The starting design was an 88-residue minibinder set against a largely loop-built surface of its target, a DUF2141 domain-containing protein from Acidisoma.

Target sequence: MMLSSKRAAKACFLGLLLAASGGFQAFAAQSGTACDAPGVSPTAPHLLMTVTNIRHSGGNITFTLYGDVPGKFLAHHGSIAIIRVPVTANSVEGCFALSGPGTYAVAIYDDANNNHRFDKTFVGLPAEDYGFSNNPRNLLAPPGFHAVAFPVTAAGAHITMALHPF

Starting design: DETVLEKVKKKLTPEEFEEFEKEVEETVKEARKNGLDRVVFTLEFPNTPGPLTVEFEASELEGMTLDEILEKVLQRFFKKYWKGMDDD

Modelled complex:
């Protein structure tokens, strides 16, 4: 029986479900690719992404796209697409062509050394600037999917994300 | 370089940091008073899916000052919960 102290164990920054039923659905996995990839459907919704507050010259901004599967958000092999945009200014733009409308999430980081890794310090803190869709702020932990999830319609979407250090 | 504790202090209001300190200190005091073998720290932040826990054997914390315990709690928390965004 593992308890923090019995009565006082509130870590309060606390500050502190839904079953949906539906009919049978044919499984169609969400996917995405760069908007300029060969074979992009003319009707694919486009997700345009503007990244601001880029503080390093060189490297790339890595955009990681997630679909509507909360357990896959930030998980190993959980993304549905990745694009990398070279840094040429203090702001860059990326674009995913999506398999369809739905709920998505995006994580970004400044891959300053082009090693294709989100570098962390030896104590596990982010070593590179990062951000997420919906711009959650002042995070001590990675955000949950619901904080970063956003809808995309058949018309597409345009979001803006700011990079920041830990 | 700046410690993990110093970095976290910058991200919190003074009131939030004081509350974090107090909860860790009270948790340790209660565990020592009751002779518990394991100590669980529960941390709760806005925009996360719920309370997050890190745990220690009581022996890991022996002889530490409060600041040393705070640093160790935060380091274990970050190693446990910060995930990669570089899938593969």
């Amino acid at each position: 029986m593992m308890l923090s102290s019995k009565r006082a164990a509130k870590a309060c920054f606390l500050g502190l479900l839904l079953a949906a039923s539906g009919g049978f659905q044919a499984f169609a996995a969400q996917s995405g690719t760069a908007c300029d990839a060969p074979g992009v459907s003319p009707t694919a919704p486009h997700l345009l992404m503007t990244v601001t507050n880029i503080r390093h010259s060189g490297g790339n901004i890595t955009f990681t796209l997630y679909g509507d599967v909360p357990g896959k958000f930030l998980a190993h092999h959980g993304s549905i697409a990745i694009i990398r945009v070279p840094v040429t200014a203090n702001s860059v733009e990326g674009c995913f062509a999506l398999s369809g409308p739905g709920t998505y999430a995006v994580a970004i980081y400044d891959d300053a050394n082009n090693n294709h890794r989100f570098d962390k310090t030896f104590v596990g803190l982010p070593a590179e600037d990062y951000g997420f869709s919906n711009n959650p702020r002042n995070l001590l932990a990675p955000p949950g999917f619901h904080a970063v999830a956003f809808p995309v319609t058949a018309a597409g979407a345009h979001i803006t994300m700011a990079l920041h250090p830990f | 370089d700046e410690t993990v504790l110093e970095k976290v202090k910058k991200k919190l209001t003074p009131e939030e940091f004081e509350e974090f300190e107090k909860e860790v200190e009270e948790t340790v005091k209660e565990a020592r008073k009751n002779g518990l073998d394991r100590v669980v720290f529960t941390l709760e932040f806005p925009n996360t899916p719920g309370p997050l826990t890190v745990e220690f054997e009581a022996s890991e914390l022996e002889g530490m000052t409060l600041d040393e315990i705070l640093e160790k709690v935060l380091q274990r928390f970050f190693k446990k919960y910060w995930k990669g965004m570089d899938d593969d």

The binder's first and third helices lay against target V123, L125, L140 and F166, while its tail reached toward target Y109 and F118. Every structure and outcome here was computed, not measured in a lab.

## Round 1

E23D, R38D and W82Y came together. Binder E23 and R38 had no stable contacts, while W82 touched target P126, Y130 and P142 and hydrogen-bonded to the L140 backbone. Against the starting design, the changes lowered predicted affinity. No reliable pose emerged, perhaps because tyrosine could not fill the space of tryptophan's double ring.

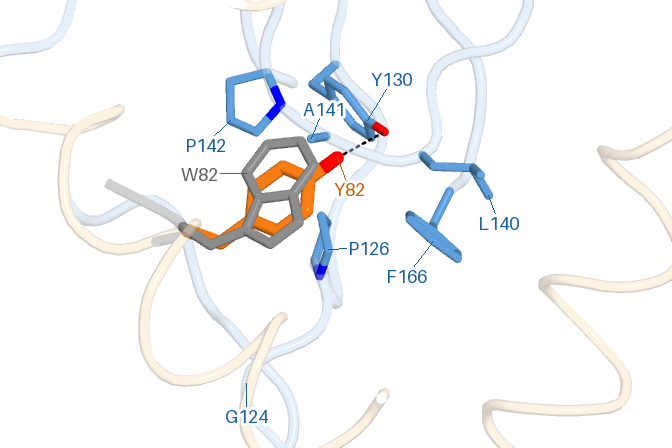
W82Y near target P126, Y130 and L140, with the old side chain gray, the new one orange and target residues blue. Dashes in these pictures mark polar contacts in a single prediction; the discussion ignores those that don't recur across predictions.

## Round 2

Next came L12M, E19A and D37K, where only binder L12 had touched the target, at L140. The predicted result was little change in binding. The pose shifted and methionine also reached target L139, but other contacts with L140 were lost, so gains and losses may have cancelled.

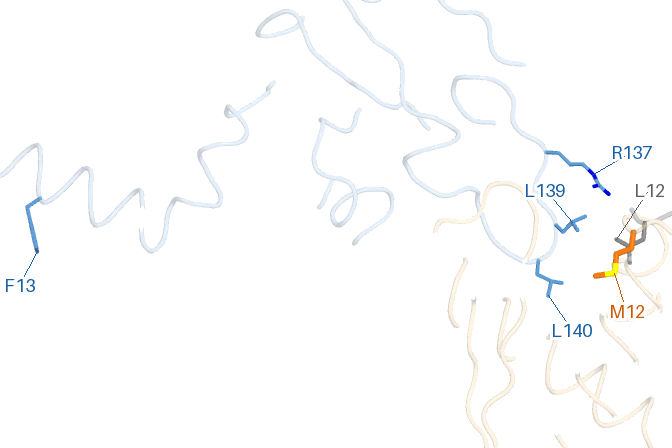
L12M near target L139 and L140.

## Round 3

E44K reversed a charge on a binder loop, at a position without lasting contacts. The modelled grip was no tighter or looser than before. Although the pose moved, lysine found no partner either, which probably explains the indifference.

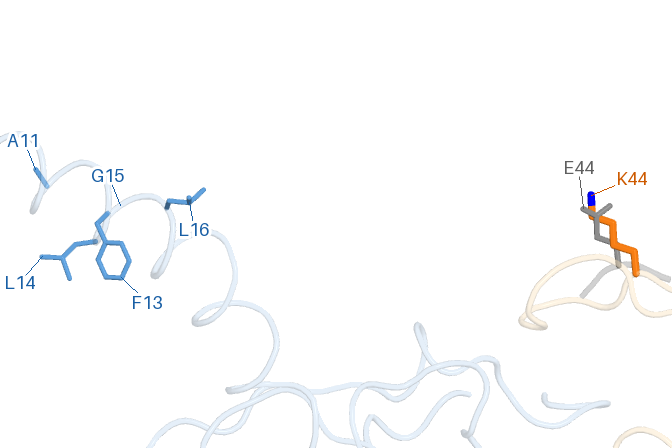
E44K with target F13, L14 and L16.

## Round 4

F77A, W82T and M85W altered three hydrophobic residues. Binder F77 had touched target L140 and A141, W82 the site around target P126, and M85 target A107, Y109 and F118. The variant was predicted to bind far more weakly than the best design so far. It had no dependable pose, plausibly because two rings were removed while a bulky one was added elsewhere.

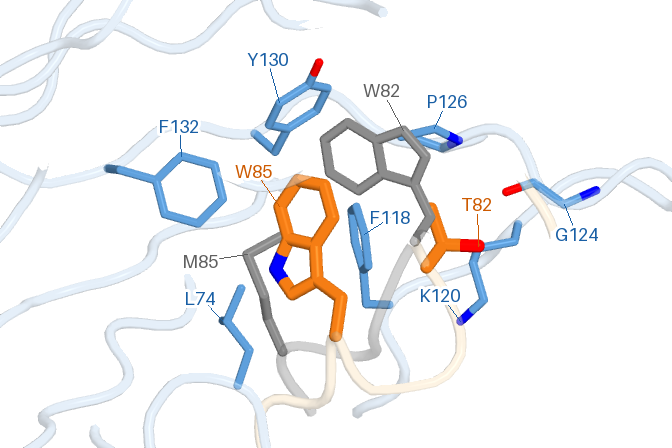
M85W and W82T, laid onto the earlier design's pose, near target L74, F118 and Y130.

## Round 5

P49S replaced a binder loop proline that grazed target G144. The variant was expected to bind about as strongly as the best design so far. Serine only brushed target G144 and H146, suggesting that this position contributed little.

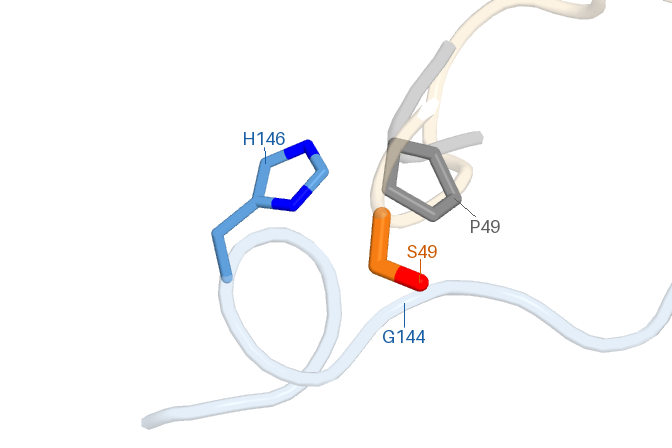
P49S beside target G144 and H146.

## Round 6

F45E put an acid in place of a binder ring that rested on target L140. Relative to the best design so far, it raised predicted affinity and was kept. Glutamate hydrogen-bonded to the backbone of target L139, L140 and A141, and in the shifted pose binder E16 formed a salt bridge with target R137. A hydrophobic loop can still expose backbone NH groups, and a carboxylate likely satisfied these as phenylalanine could not.

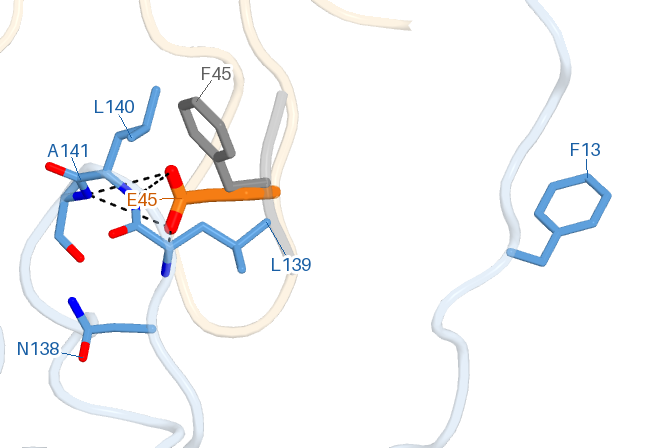
F45E beside target L139, L140 and A141.

## Round 7

V4I, L43I and K83Y followed. Binder V4 had touched target V123 and L125, L43 had met L140, and K83 had skimmed K120. In short, binding was predicted to stay about level. The pose shifted and both isoleucines made less contact, perhaps offset by binder F77 settling against target L140 and A141.

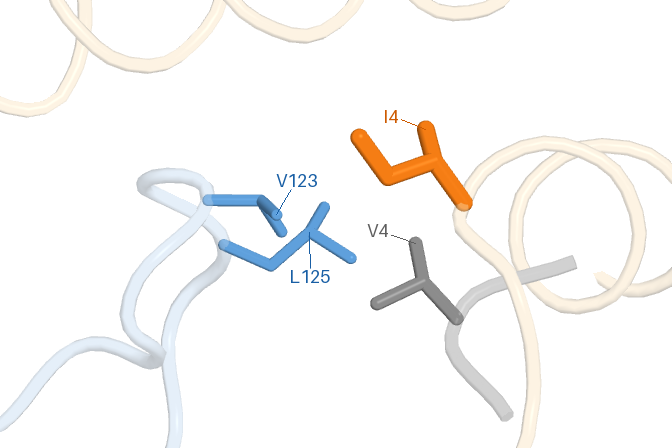
V4I near target V123 and L125.

## Round 8

D88N removed a side-chain charge from the binder's last residue, which lightly touched target H116 and R117. The predicted hold on the target was much the same. Asparagine stayed just as peripheral, so the charge apparently did little there.

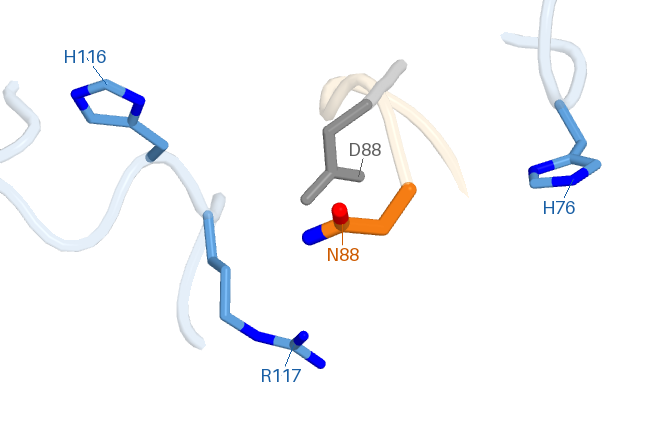
D88N near target H76, H116 and R117.

## Round 9

K11N, F41Y and M85R arrived together. Binder K11 had contacted target N138, L139 and F166, F41 had no steady partner, and M85 lay against target A107, F118 and F132. The set was predicted to enhance affinity and became the best design so far.

In a shifted pose, the backbone of binder N11 hydrogen-bonded to target R137, while R85 bonded to target Y66 and, backbone to backbone, F118. Y41 stayed out of contact. The new hydrogen bonds may have outweighed the lost hydrophobic contacts, but no single change could be credited.

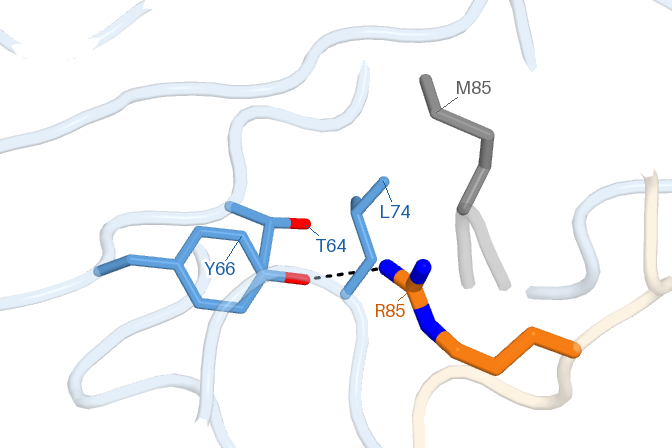
M85R near target T64, Y66 and L74, with the old binder laid onto the new pose.

## Round 10

F77H changed a ring in the binder's third helix that leaned on target L140. The variant was predicted to bind less strongly than the best design so far. Histidine kept that contact and added a hydrogen bond to the L140 backbone, but binder N47 lost target P136 and R137. Burying a more polar ring against leucine may have cost more than the bond repaid.

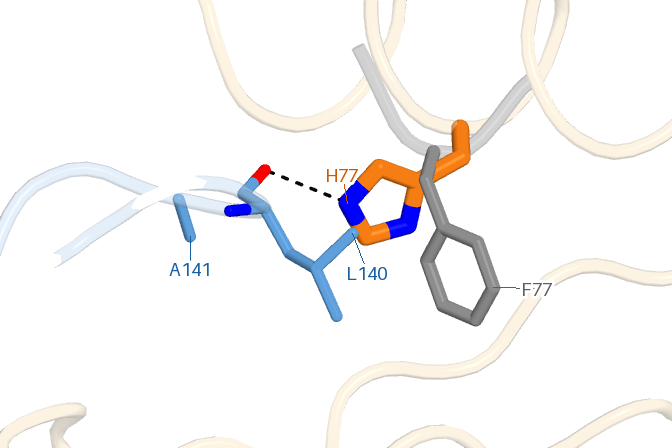
F77H beside target L140 and A141.

## Round 11

The changes were T48A, D86M and D88E. Binder T48 had grazed target P142 and G144, D86 had a salt bridge with target R117, and D88 had brushed target H77 and R84. Against the best design so far, predicted affinity rose, and all three were carried forward.

The pose shifted, and binder M86 nestled among target L74, Y109, F118 and F132, partly the patch that M85 once covered. Binder E88 formed a salt bridge with target R84 and hydrogen bonds with H77 and Y109, while A48 remained marginal. Methionine's flexible, nonpolar chain and glutamate's extra reach plausibly anchored the tail together.

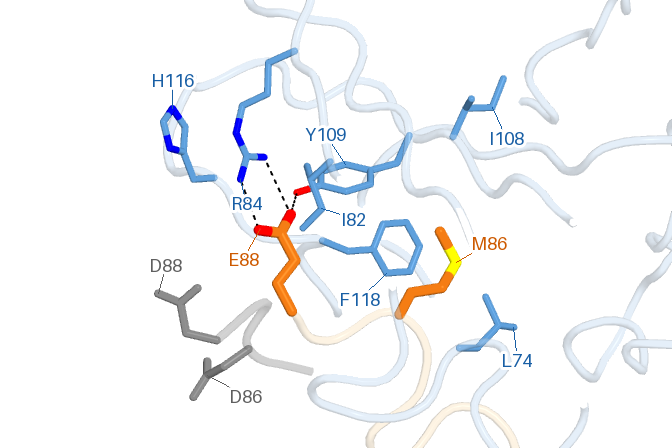
D86M and D88E near target L74, R84, Y109 and F118, with the old binder laid onto the new pose.

## Round 12

F78Y, R85E and M86K were combined. Binder F78 had touched target L125, P126, L140 and F166, R85 had hydrogen-bonded to the target F73 backbone, and M86 filled the aromatic patch. The prediction was much worse binding. Tyrosine kept most of its neighbors, but E85 moved to target H76 and K86 left the patch, probably because a charge suited that nonpolar site poorly.

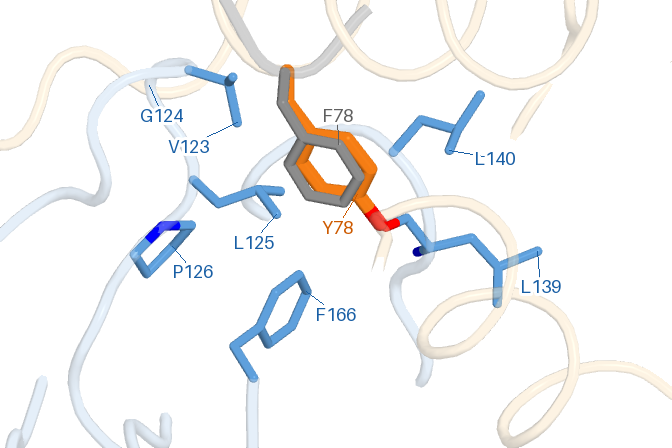
F78Y among target L125, L139, L140 and F166.

## Round 13

V8S, L43Y and E45D changed binder residues facing target L139 and L140: V8 touched the first, L43 the second, and E45 bonded to both backbones. The modelled grip was far looser. Tyrosine contacted both leucines, but serine lost L139 and aspartate lost the hydrogen bonds. Being one carbon shorter, aspartate may have been unable to reach.

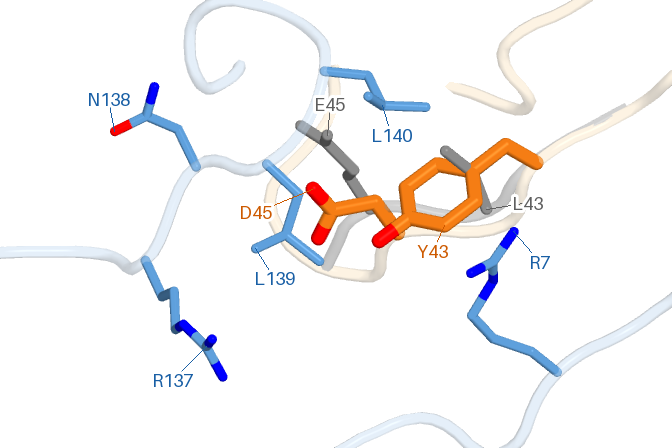
E45D and L43Y near target N138, L139 and L140, with the old binder laid onto the new pose.

## Round 14

E16H, R85K and M86S altered the binder's salt bridge to target R137 and the tail residues lying against target L74. Compared with the best design so far, they were predicted to reduce affinity sharply. H16 and S86 had no lasting contacts, and K85 only slight ones. Serine was likely too small and polar for the patch, and keeping a positive charge at 85 did not rescue the variant.

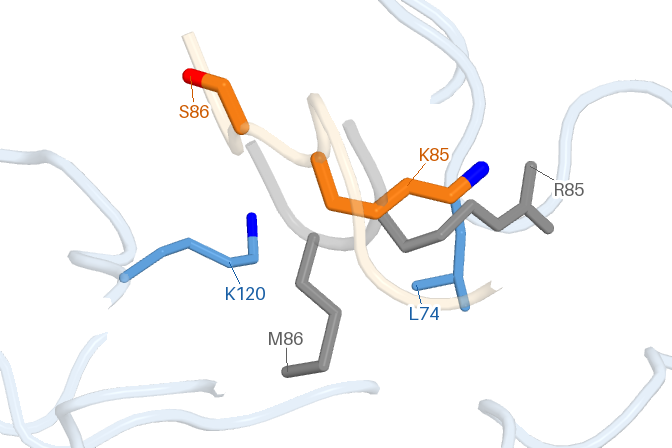
R85K and M86S near target L74 and K120, with the old binder laid onto the new pose.

## Round 15

Next were L12F, N47Y and D87K. Binder L12 had touched target L139, N47 had hydrogen-bonded to the backbones of target R137 and G144, and D87 had paired with target K120. The variant was expected to bind far less strongly. The pose shifted, F12 moved to target L140, Y47 lost both bonds, and K87 turned to target H76. Added bulk and a reversed charge may each have contributed.

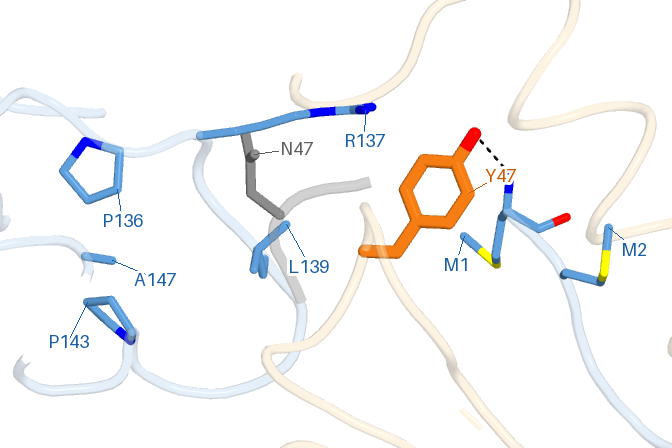
N47Y near target P136, R137 and L139.

## Round 16

E16D, E45R and R85D changed binder residues that engaged target R137, the L139 and L140 backbone, and F73, respectively. Predicted affinity fell far below that of the best design so far. D85 found hydrogen bonds, including one to target H76, but D16 and R45 lost their partners. Aspartate was perhaps too short for the salt bridge, and arginine's side chain cannot accept bonds from backbone NH groups.

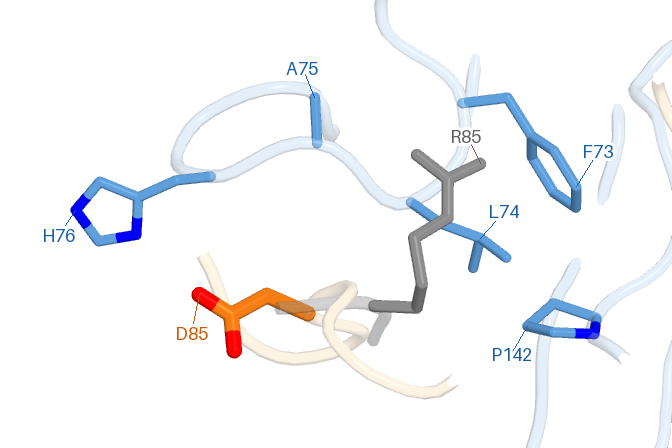
R85D near target F73, L74 and H76.

## Round 17

N11A, M86Y and E88Q came together. Binder N11 had bonded through its backbone to target R137, M86 sat in the aromatic patch, and E88 paired with target R84. The predicted result was worse binding. Alanine preserved the backbone bond, but tyrosine kept only target L74 and F118, and glutamine lost the salt bridge and hydrogen bonds. The loosened tail was the likelier cause.

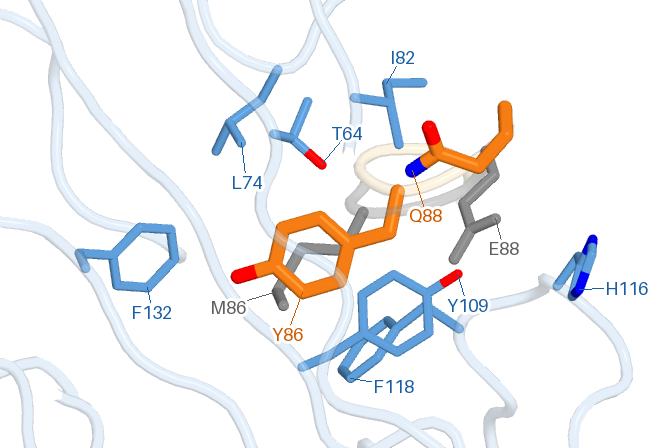
M86Y and E88Q near target L74, R84, Y109 and F118, with the old binder laid onto the new pose.

## Round 18

K7G, W82L and D87N were combined. Binder K7 had touched target L125 and F166, W82 lay among target F118, P126, Y130 and P142, and D87 paired with target K120. The predicted grip was far weaker. No trustworthy pose emerged, as with every replacement of W82, although each came with other changes. Here glycine might also have destabilized the first helix.

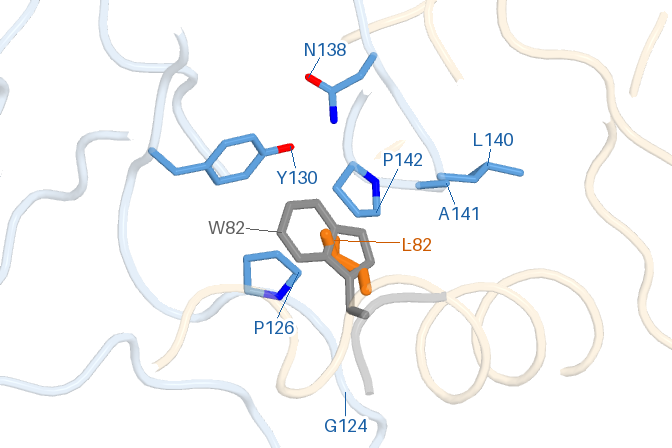
W82L, laid onto the earlier design's pose, near target P126, Y130 and P142.

## What the target wants

The best design overall came from round 11 and carried K11N, F41Y, F45E, T48A, M85R, D86M and D88E. It was predicted to bind far better than the start, with a confidently modelled interface.

Final design: DETVLEKVKKNLTPEEFEEFEKEVEETVKEARKNGLDRVVYTLEEPNAPGPLTVEFEASELEGMTLDEILEKVLQRFFKKYWKGRMDE

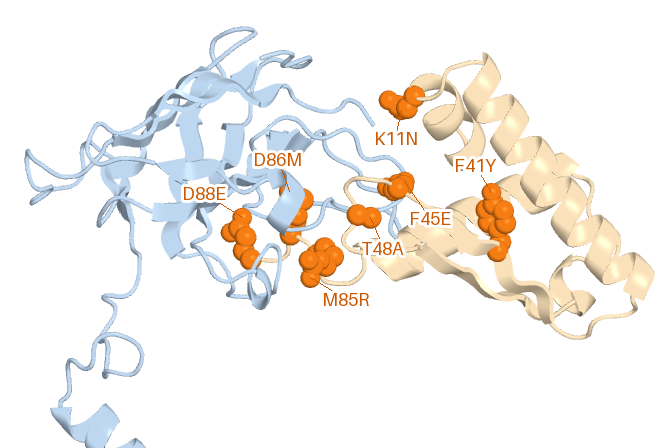
The final complex, with the target pale blue, the binder pale orange and side chains that differ from the start as orange spheres.

The predictions favor a hydrophobic center: binder W82 against target P126, Y130 and P142, F77 and F78 against target L140, and V8 and L12 against target L139. They also favor polar partners for that loop's backbone, with glutamate at binder position 45 and asparagine at 47, alongside E16 for target R137. In the tail, they favor arginine at 85, methionine at 86 for the patch around target F118, and acids at 87 and 88 for target K120 and R84.

They disfavor shrinking W82, making position 77 polar, shortening or reversing the paired acids, and putting a charged, small or aromatic residue at 86. Only the preferences for E45 over phenylalanine and F77 over histidine were tested alone, so the rest are inferred from contacts and combined changes.